# Designing a minibinder against an SCP domain-containing protein

How can a small protein grip a surface that mixes backbone hydrogen-bonding groups, aromatic rings and charges of both signs? Burying a polar group costs it its water, so each needs a suitable partner, while nonpolar side chains must fit the space available. The target posing this problem is an SCP domain-containing protein from Acidobacteriota, and the binder has 63 residues.

Target sequence: MNSKLLLILFLTLISLPIQAQKRAGRPAPVLVDEIGSTAGKRPAEGRAERAARLRKGISASPIERDVFELLNAERSERKLPALVWDDTLAEVARKHSQNMANKKFFSHRGEDGSLVDDRAQKLGIFNWRAIGENIAFLQGYDNPAELAVERWMNSPGHRKNVLEEKWTQSAVGVAVGPDGSYYFTQVFLLR

Starting binder: MKFILPPDAEFELVDEKTRIYRVTWTYDDDGERSEAVVYLNEKGKIVGVFQNRSRDADDPDAL

Backbone model:
């Protein structure tokens, strides 16, 4: 029915009168949970093996690969050039997804105040002409890769990032929280 | 996760069987207009959140 009275809190549902919401500006959807204890739940892959795989080519996990291929399928259907996977962008994306999962927040801005361009620069990407980022959080679904792409395509702003012709490189990073939630980060780059 | 809906948020039922609602709004993020999309179940629990951002280096002050 009418859900204008619903407010969503991680720990509690608080219903506010519509009038009380007038005082707030338009809030960024920052999901904050100060407890980030999920860092150690990544799949068991040796550090040296992952680093070698990242240095030798495409190193996507199965779900990262699924999302990336689905996004390129959306572009192919619209006769756009395929995005080229970039292992450094994958590291940028994975670190942000892992931070969001570990620290239980959802925002383009990291806890250190960094945005995607700052994070890319820290990993050696300095000369870009445009950079973009789509992020997603999903919980309670059996097929999160397909759902993430479907919902990105059903959002005008995210769809614009996915279908922007100027991007040349991209990557996807995915992290899983202990409660089974999925955090996705896709980074887009025009060099 | 904590979240405050803006007063002008629009709710759309997007899955009648699971009673999933989609809420969208725009906001200012570091000087740039951005879009947020949140998916809620009928109890108001967040089951999905989506955000996007882009920046053009040729206009670093466009934010």

All structures and binding effects here are model predictions, not experimental findings. Each mutant carries substitutions in the incumbent, the best binder so far, and is compared with it.

## Mutant 1

Problem: What follows from changing phenylalanine 3 to tyrosine and tyrosine 27 to lysine?

Solution: The pair is predicted to be tolerated without gain, so the starting design remains the incumbent. The binder shifts, and its loop residue 3 trades target Pro29 and Leu31 for a faint contact with Phe106. Position 27 loses target Arg26 and Ala28, suggesting these contacts are dispensable.

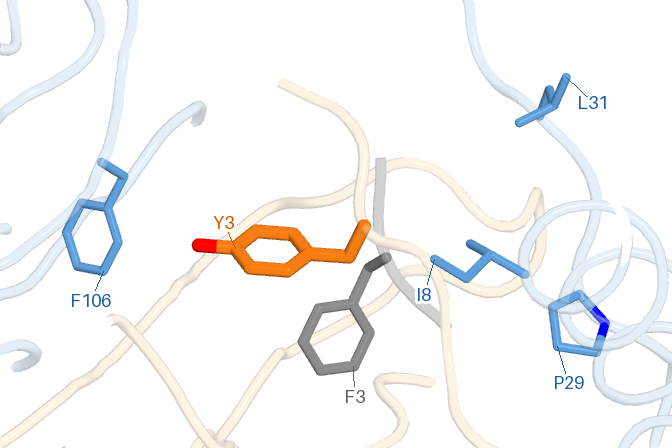
Phenylalanine 3 to tyrosine near target Ile8, Pro29, Leu31 and Phe106, with the old side chain gray, the new orange and target residues blue. Only one of the repeated predictions is pictured each time, with dashes for its possible hydrogen bonds; the text goes by what most predictions agree on, which may be fewer bonds.

## Mutant 2

Problem: How does the binder fare with leucine 5 to tyrosine, tyrosine 39 to alanine and phenylalanine 50 to serine?

Solution: Predicted affinity is lower, and the incumbent stays. The model cannot place this mutant reliably. In the incumbent, Tyr39 rests against target Arg151, and Phe50 nestles among target Ala136, Leu138, Ala148, Arg151, Trp152 and His158. Removing both rings plausibly sacrifices nonpolar burial.

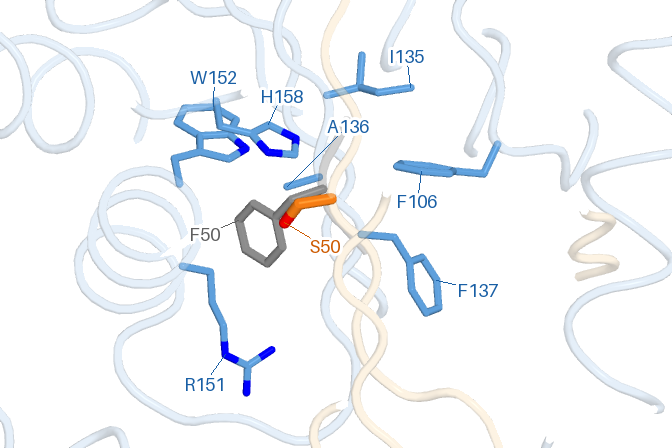
Phenylalanine 50 to serine, with target Ala136, Arg151, Trp152 and His158.

## Mutant 3

Problem: What is the effect of glycine 48 to arginine with arginine 53 to methionine?

Solution: They are predicted to be severely damaging and are dropped. No dependable bound structure emerges. Both lie in the binder's fourth strand, which pairs with the target's backbone. Arginine may be too large where Gly48 skims target Phe137 and Leu138, or methionine may poorly replace Arg53 against target His108 and Leu115.

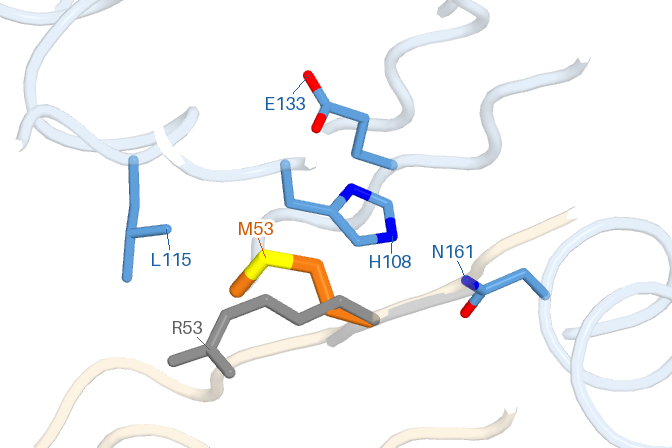
Arginine 53 to methionine, with target His108, Leu115, Glu133 and Asn161.

## Mutant 4

Problem: What do tyrosine 27 to aspartate and glutamate 42 to aspartate do?

Solution: Together they are predicted to boost binding, making this the incumbent. Position 27 leaves target Arg26 and Ala28 and just reaches Arg109, whose charge suits aspartate, although binder Asp30 loses its salt bridge there. Position 42 gives up a faint contact with target Leu6. In the shifted complex, binder Met1 gains target Phe105, and binder Lys2 forms backbone hydrogen bonds with target Lys104 and Phe106, which may explain the gain.

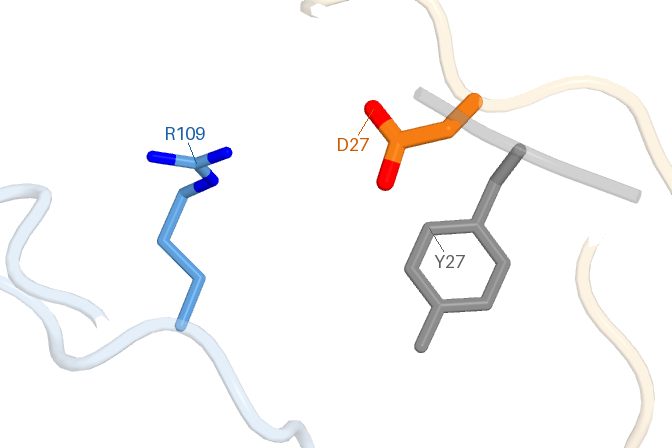
Tyrosine 27 to aspartate near target Arg109, with the old binder overlaid on the new pose.

## Mutant 5

Problem: Do valine 38 to leucine and isoleucine 46 to valine matter?

Solution: Predicted affinity is essentially unchanged, and neither is kept. Position 38 makes no lasting target contact in either form. Loop position 46 exchanges light contacts with target Phe137 and Gln139 for packing against Ile14, apparently an even trade.

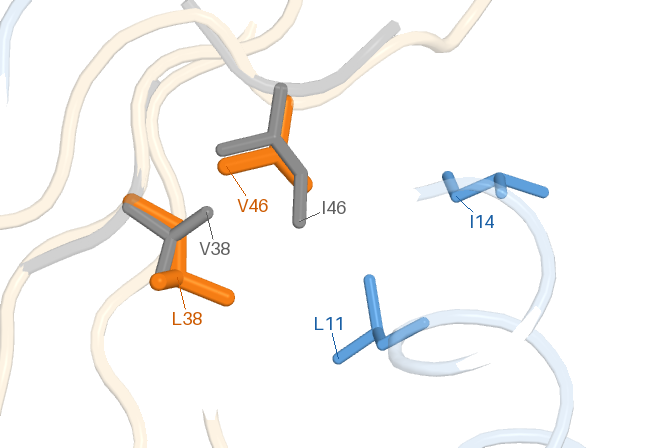
Isoleucine 46 to valine and valine 38 to leucine, with target Leu11 and Ile14 and the old binder overlaid on the new pose.

## Mutant 6

Problem: What comes of phenylalanine 11 to tyrosine, glutamate 12 to leucine and serine 54 to threonine?

Solution: This mutant is less likely to bind, by the model, and is set aside. Positions 11 and 12 stay off the target. Ser54 only grazes the target, whereas Thr54 hydrogen-bonds to its Asn161 and meets Trp167. However, binder Lys2 loses its backbone bonds and Met1 leaves target Tyr183, perhaps outweighing that gain.

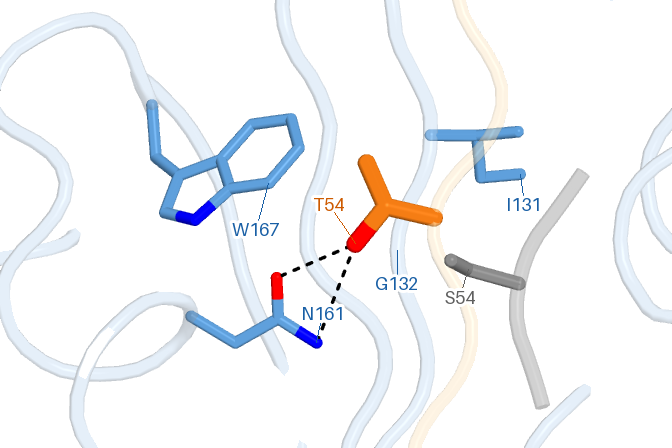
Serine 54 to threonine near target Ile131, Gly132, Asn161 and Trp167, with the old binder overlaid on the new pose.

## Mutant 7

Problem: How do methionine 1 to arginine, arginine 22 to tyrosine and phenylalanine 50 to leucine affect binding?

Solution: The combination is predicted to diminish binding, so the incumbent holds. Met1 lies against target Phe105, Phe106, Phe137 and Tyr183, but charged Arg1 abandons these rings for Lys104, a plausible cost. Tyr22 merely brushes target Pro156. Leu50 keeps most of phenylalanine's neighbours but misses target Leu138 and Ala148.

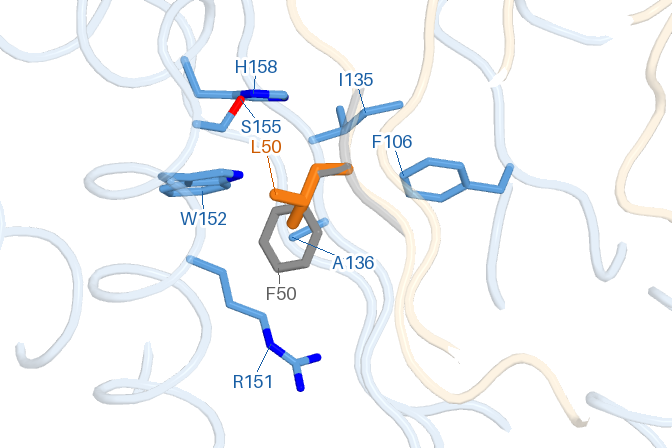
Phenylalanine 50 to leucine near target Ala136, Arg151, Trp152 and His158, with the old binder overlaid on the new pose.

## Mutant 8

Problem: What happens with aspartate 42 to glutamate and glutamine 51 to leucine?

Solution: The model predicts about the same affinity, leaving the incumbent in place. Position 42 remains out of contact. Like glutamine, Leu51 sits against target Phe106, His108 and Ile135, though its backbone bond to His108 disappears. The amide side chain seems unnecessary here.

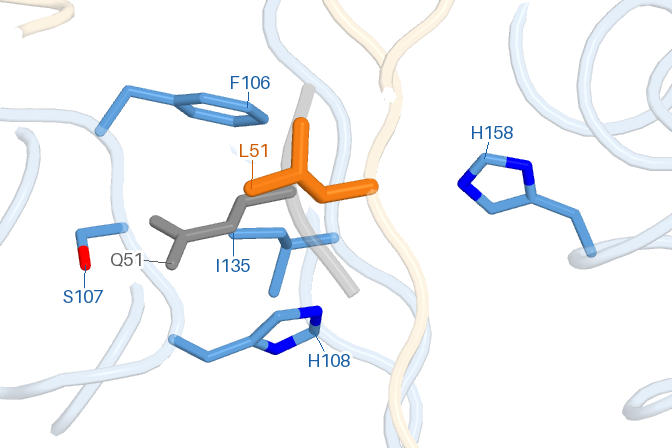
Glutamine 51 to leucine, with target Phe106, His108 and Ile135.

## Mutant 9

Problem: What results from glycine 48 to alanine, glutamine 51 to methionine and alanine 57 to leucine?

Solution: The set is predicted to be advantageous, and all three enter the incumbent. Ala48 adds light contacts with target Tyr141 and Arg151. Met51 keeps glutamine's packing partners, and Leu57 reaches target Trp128 as well as Arg129. Binder Asp30 and Asp58 gain salt bridges to target Arg109 and Arg129, respectively. Extra burial and charge pairing may both help, but no substitution can be credited alone.

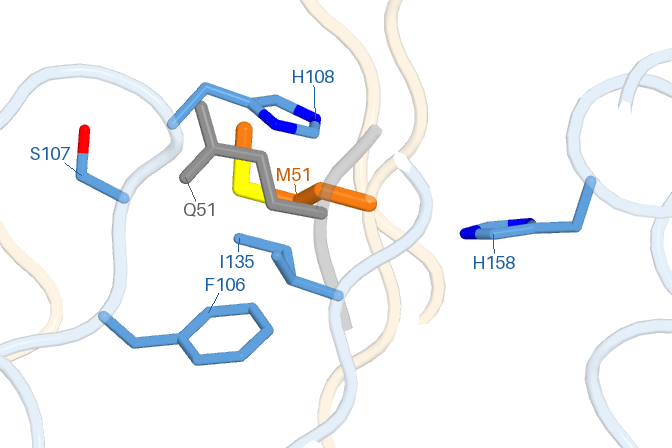
Glutamine 51 to methionine, with target Phe106, His108 and Ile135.

## Mutant 10

Problem: Where do aspartate 29 to glutamate, alanine 48 to histidine and arginine 53 to glutamate lead?

Solution: Predicted affinity is far lower, and the mutant is discarded. Glu29 loses aspartate's salt bridge to target Arg109. His48 presses against target Leu138 and Leu147, while binder Val47 leaves target Tyr141. Glu53 loses target Leu115 and brings negative charge near target Glu133 and Asp117, where repulsion is plausible.

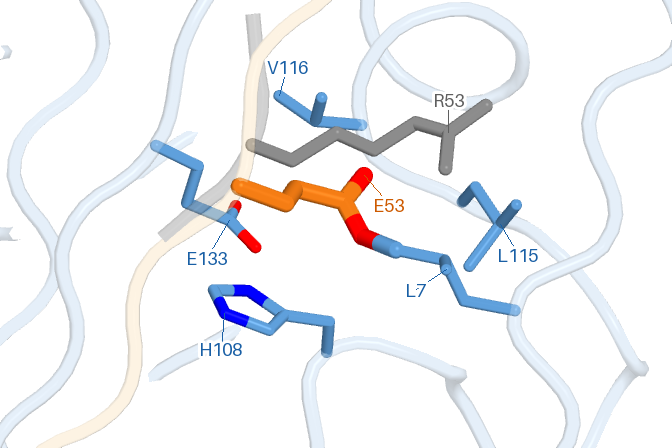
Arginine 53 to glutamate, with target His108, Leu115, Val116 and Glu133.

## Mutant 11

Problem: What is the outcome of tyrosine 21 to tryptophan, phenylalanine 50 to leucine and serine 54 to valine?

Solution: By the model, this mutant is more likely to bind, and it becomes the incumbent. Position 21 stays off the target. Leu50 retains target Ala136, Arg151, Trp152 and His158 but loses Leu138. Val54 adds a slight contact with target Trp167, and binder Pro7 meets target Leu5. These small changes do not clearly explain the gain. Leu50 also appears in mutant 7, so its accompanying substitutions evidently matter.

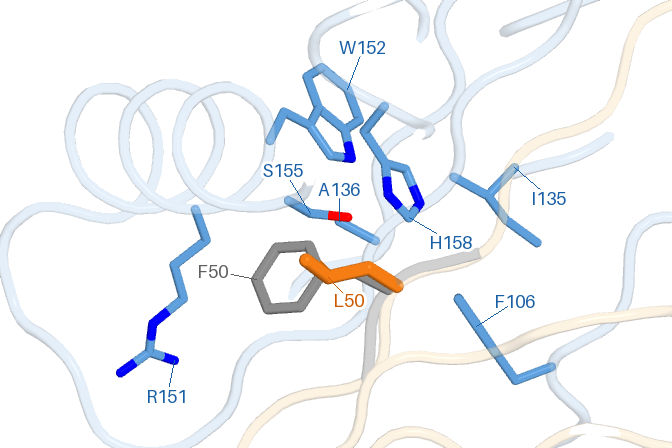
Phenylalanine 50 to leucine, with target Ala136, Arg151, Trp152 and His158.

## Mutant 12

Problem: How does binding respond to proline 7 to alanine and arginine 53 to glycine?

Solution: They are predicted to diminish binding sharply and are not retained. Ala7 lets go of target Leu5. Gly53 loses arginine's packing against target His108 and Leu115 and its backbone bond to Glu133. Binder Met51 also loses its pairing with target Ile135, suggesting that flexible glycine loosens the strand.

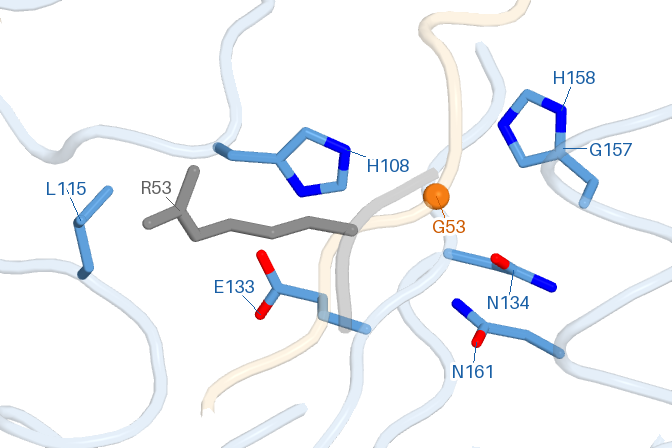
Arginine 53 to glycine, with target His108, Leu115, Glu133 and Asn161.

## Mutant 13

Problem: What do leucine 50 to valine, arginine 53 to tyrosine and aspartate 56 to glutamate bring?

Solution: Lower affinity is predicted, so the incumbent stands. Val50 keeps leucine's partners, and Tyr53 keeps arginine's while adding target Val116. Glu56 preserves a salt bridge to target Lys166 but loses Ala130. Removing positive charge near target Glu133 may hurt, as may the lost bridge between binder Asp30 and target Arg109.

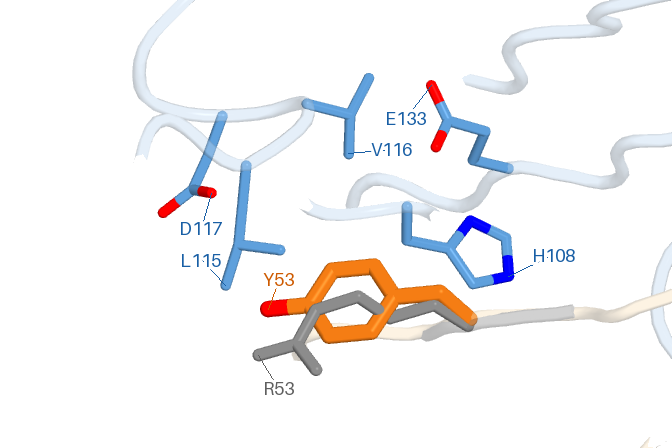
Arginine 53 to tyrosine, with target His108, Leu115, Val116 and Glu133.

## Mutant 14

Problem: What follows leucine 5 to aspartate, valine 49 to alanine and arginine 55 to valine?

Solution: These are predicted to be damaging, and none is adopted. Position 5 loses a marginal contact with target Leu6. Ala49 still meets target Phe106 but no longer packs against Phe137. Val55 keeps target Trp128 but cannot form arginine's salt bridge to Asp117. The strand remains paired, so lost side-chain interactions are a likely cause.

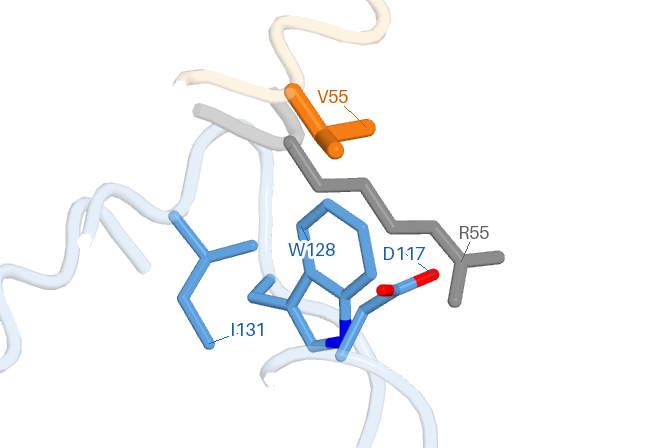
Arginine 55 to valine, with target Asp117, Trp128 and Ile131.

## Mutant 15

Problem: How does a mutant with arginine 53 to phenylalanine, arginine 55 to tryptophan and aspartate 58 to asparagine compare?

Solution: The model finds it less likely to bind, and the incumbent remains. Phe53 adds target Val116 to arginine's contacts. Trp55 touches target Asp117 without a salt bridge, and neutral Asn58 forfeits the bridge to target Arg129. Aromatic packing apparently fails to make up for the missing charges.

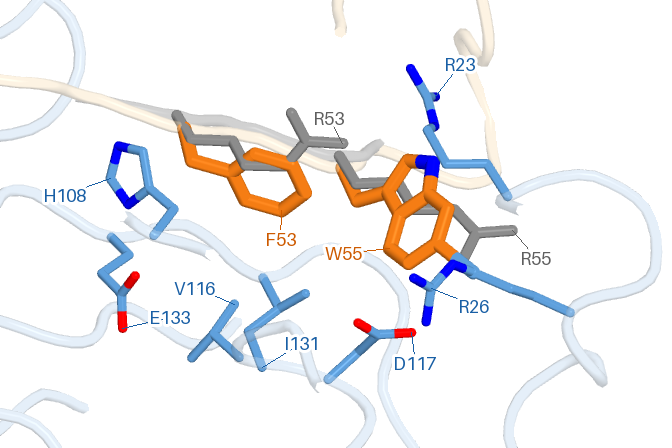
Arginine 53 to phenylalanine and arginine 55 to tryptophan, with target His108, Val116, Asp117 and Glu133.

## Mutant 16

Problem: What changes with methionine 1 to phenylalanine and asparagine 52 to aspartate?

Solution: Predicted affinity is lower, and both are dropped. Phe1 keeps target Phe106, Phe137 and Tyr183 but misses Phe105, perhaps because a ring adapts less readily than methionine. Asp52 preserves asparagine's contacts with target His108, Gly157 and His158, so they reveal no cost of its charge.

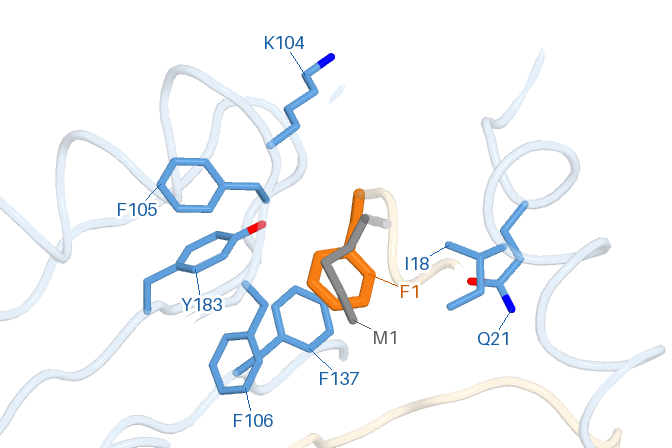
Methionine 1 to phenylalanine, with target Phe105, Phe106, Phe137 and Tyr183.

## Mutant 17

Problem: What is the effect of glycine 44 to glutamine and leucine 50 to arginine?

Solution: The pair is predicted to be highly damaging, and the incumbent is kept. Position 44 stays clear of the target. Arg50 hydrogen-bonds to the backbone of target Arg151 but loses Ala136, while binder Val49 loses its packing against target Phe137. Placing positive charge in a partly nonpolar pocket beside another arginine is probably costly.

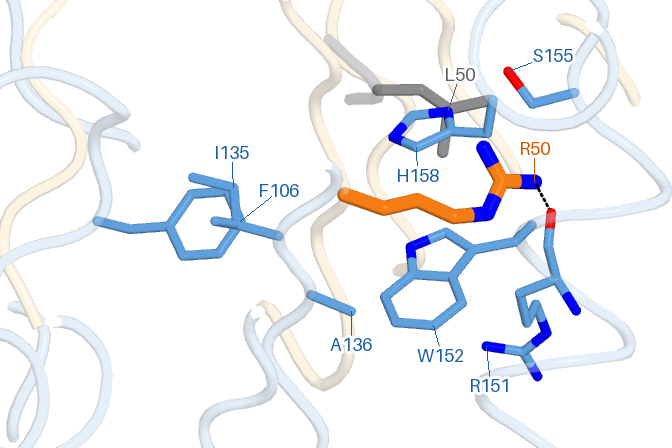
Leucine 50 to arginine, with target Ala136, Arg151, Trp152 and His158.

## What this target wants

The best design is mutant 11, which carries forward the substitutions of mutants 4 and 9. It is far more likely to bind than the starting design, by the model, and its interface is predicted with confidence.

Final binder: MKFILPPDAEFELVDEKTRIWRVTWTDDDDGERSEAVVYLNDKGKIVAVLMNRVRDLDDPDAL

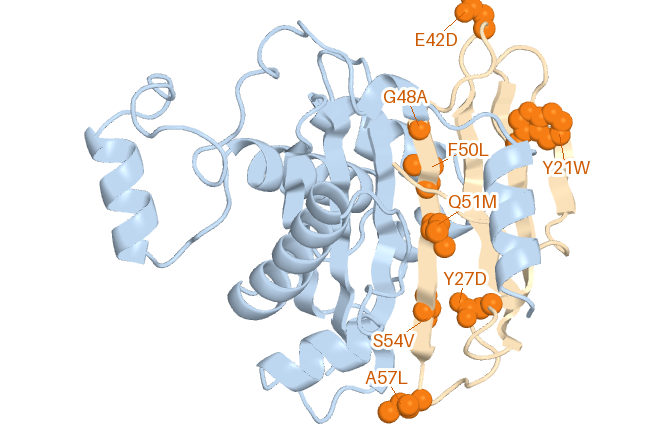
The whole final complex, with the target pale blue, the binder pale orange and side chains that differ from the start as orange spheres.

Because substitutions come in groups, preferences at single positions are inferences. The predictions favor a binder whose residues 47 to 57 pair, backbone to backbone, with the target strand from Gln139 to Arg129. Along that binder strand they favor small Ala48, nonpolar Val49 against target Phe106 and Phe137, and leucine or phenylalanine at 50 beside target Trp152. Position 51 accepts glutamine, leucine or methionine. At the binder's tip, they favor flexible Met1 among the target's aromatic rings, with the Lys2 backbone bonded alongside.

The predictions also favor matched charges: binder Arg53 near target Glu133, binder Arg55 against target Asp117, and binder aspartates at 27, 29 and 30 for target Arg109, at 56 for Lys166 and at 58 for Arg129. They argue against bulk at binder position 48, serine or arginine at 50, replacing either Arg53 or Arg55, and any substitution that loosens the backbone pairing.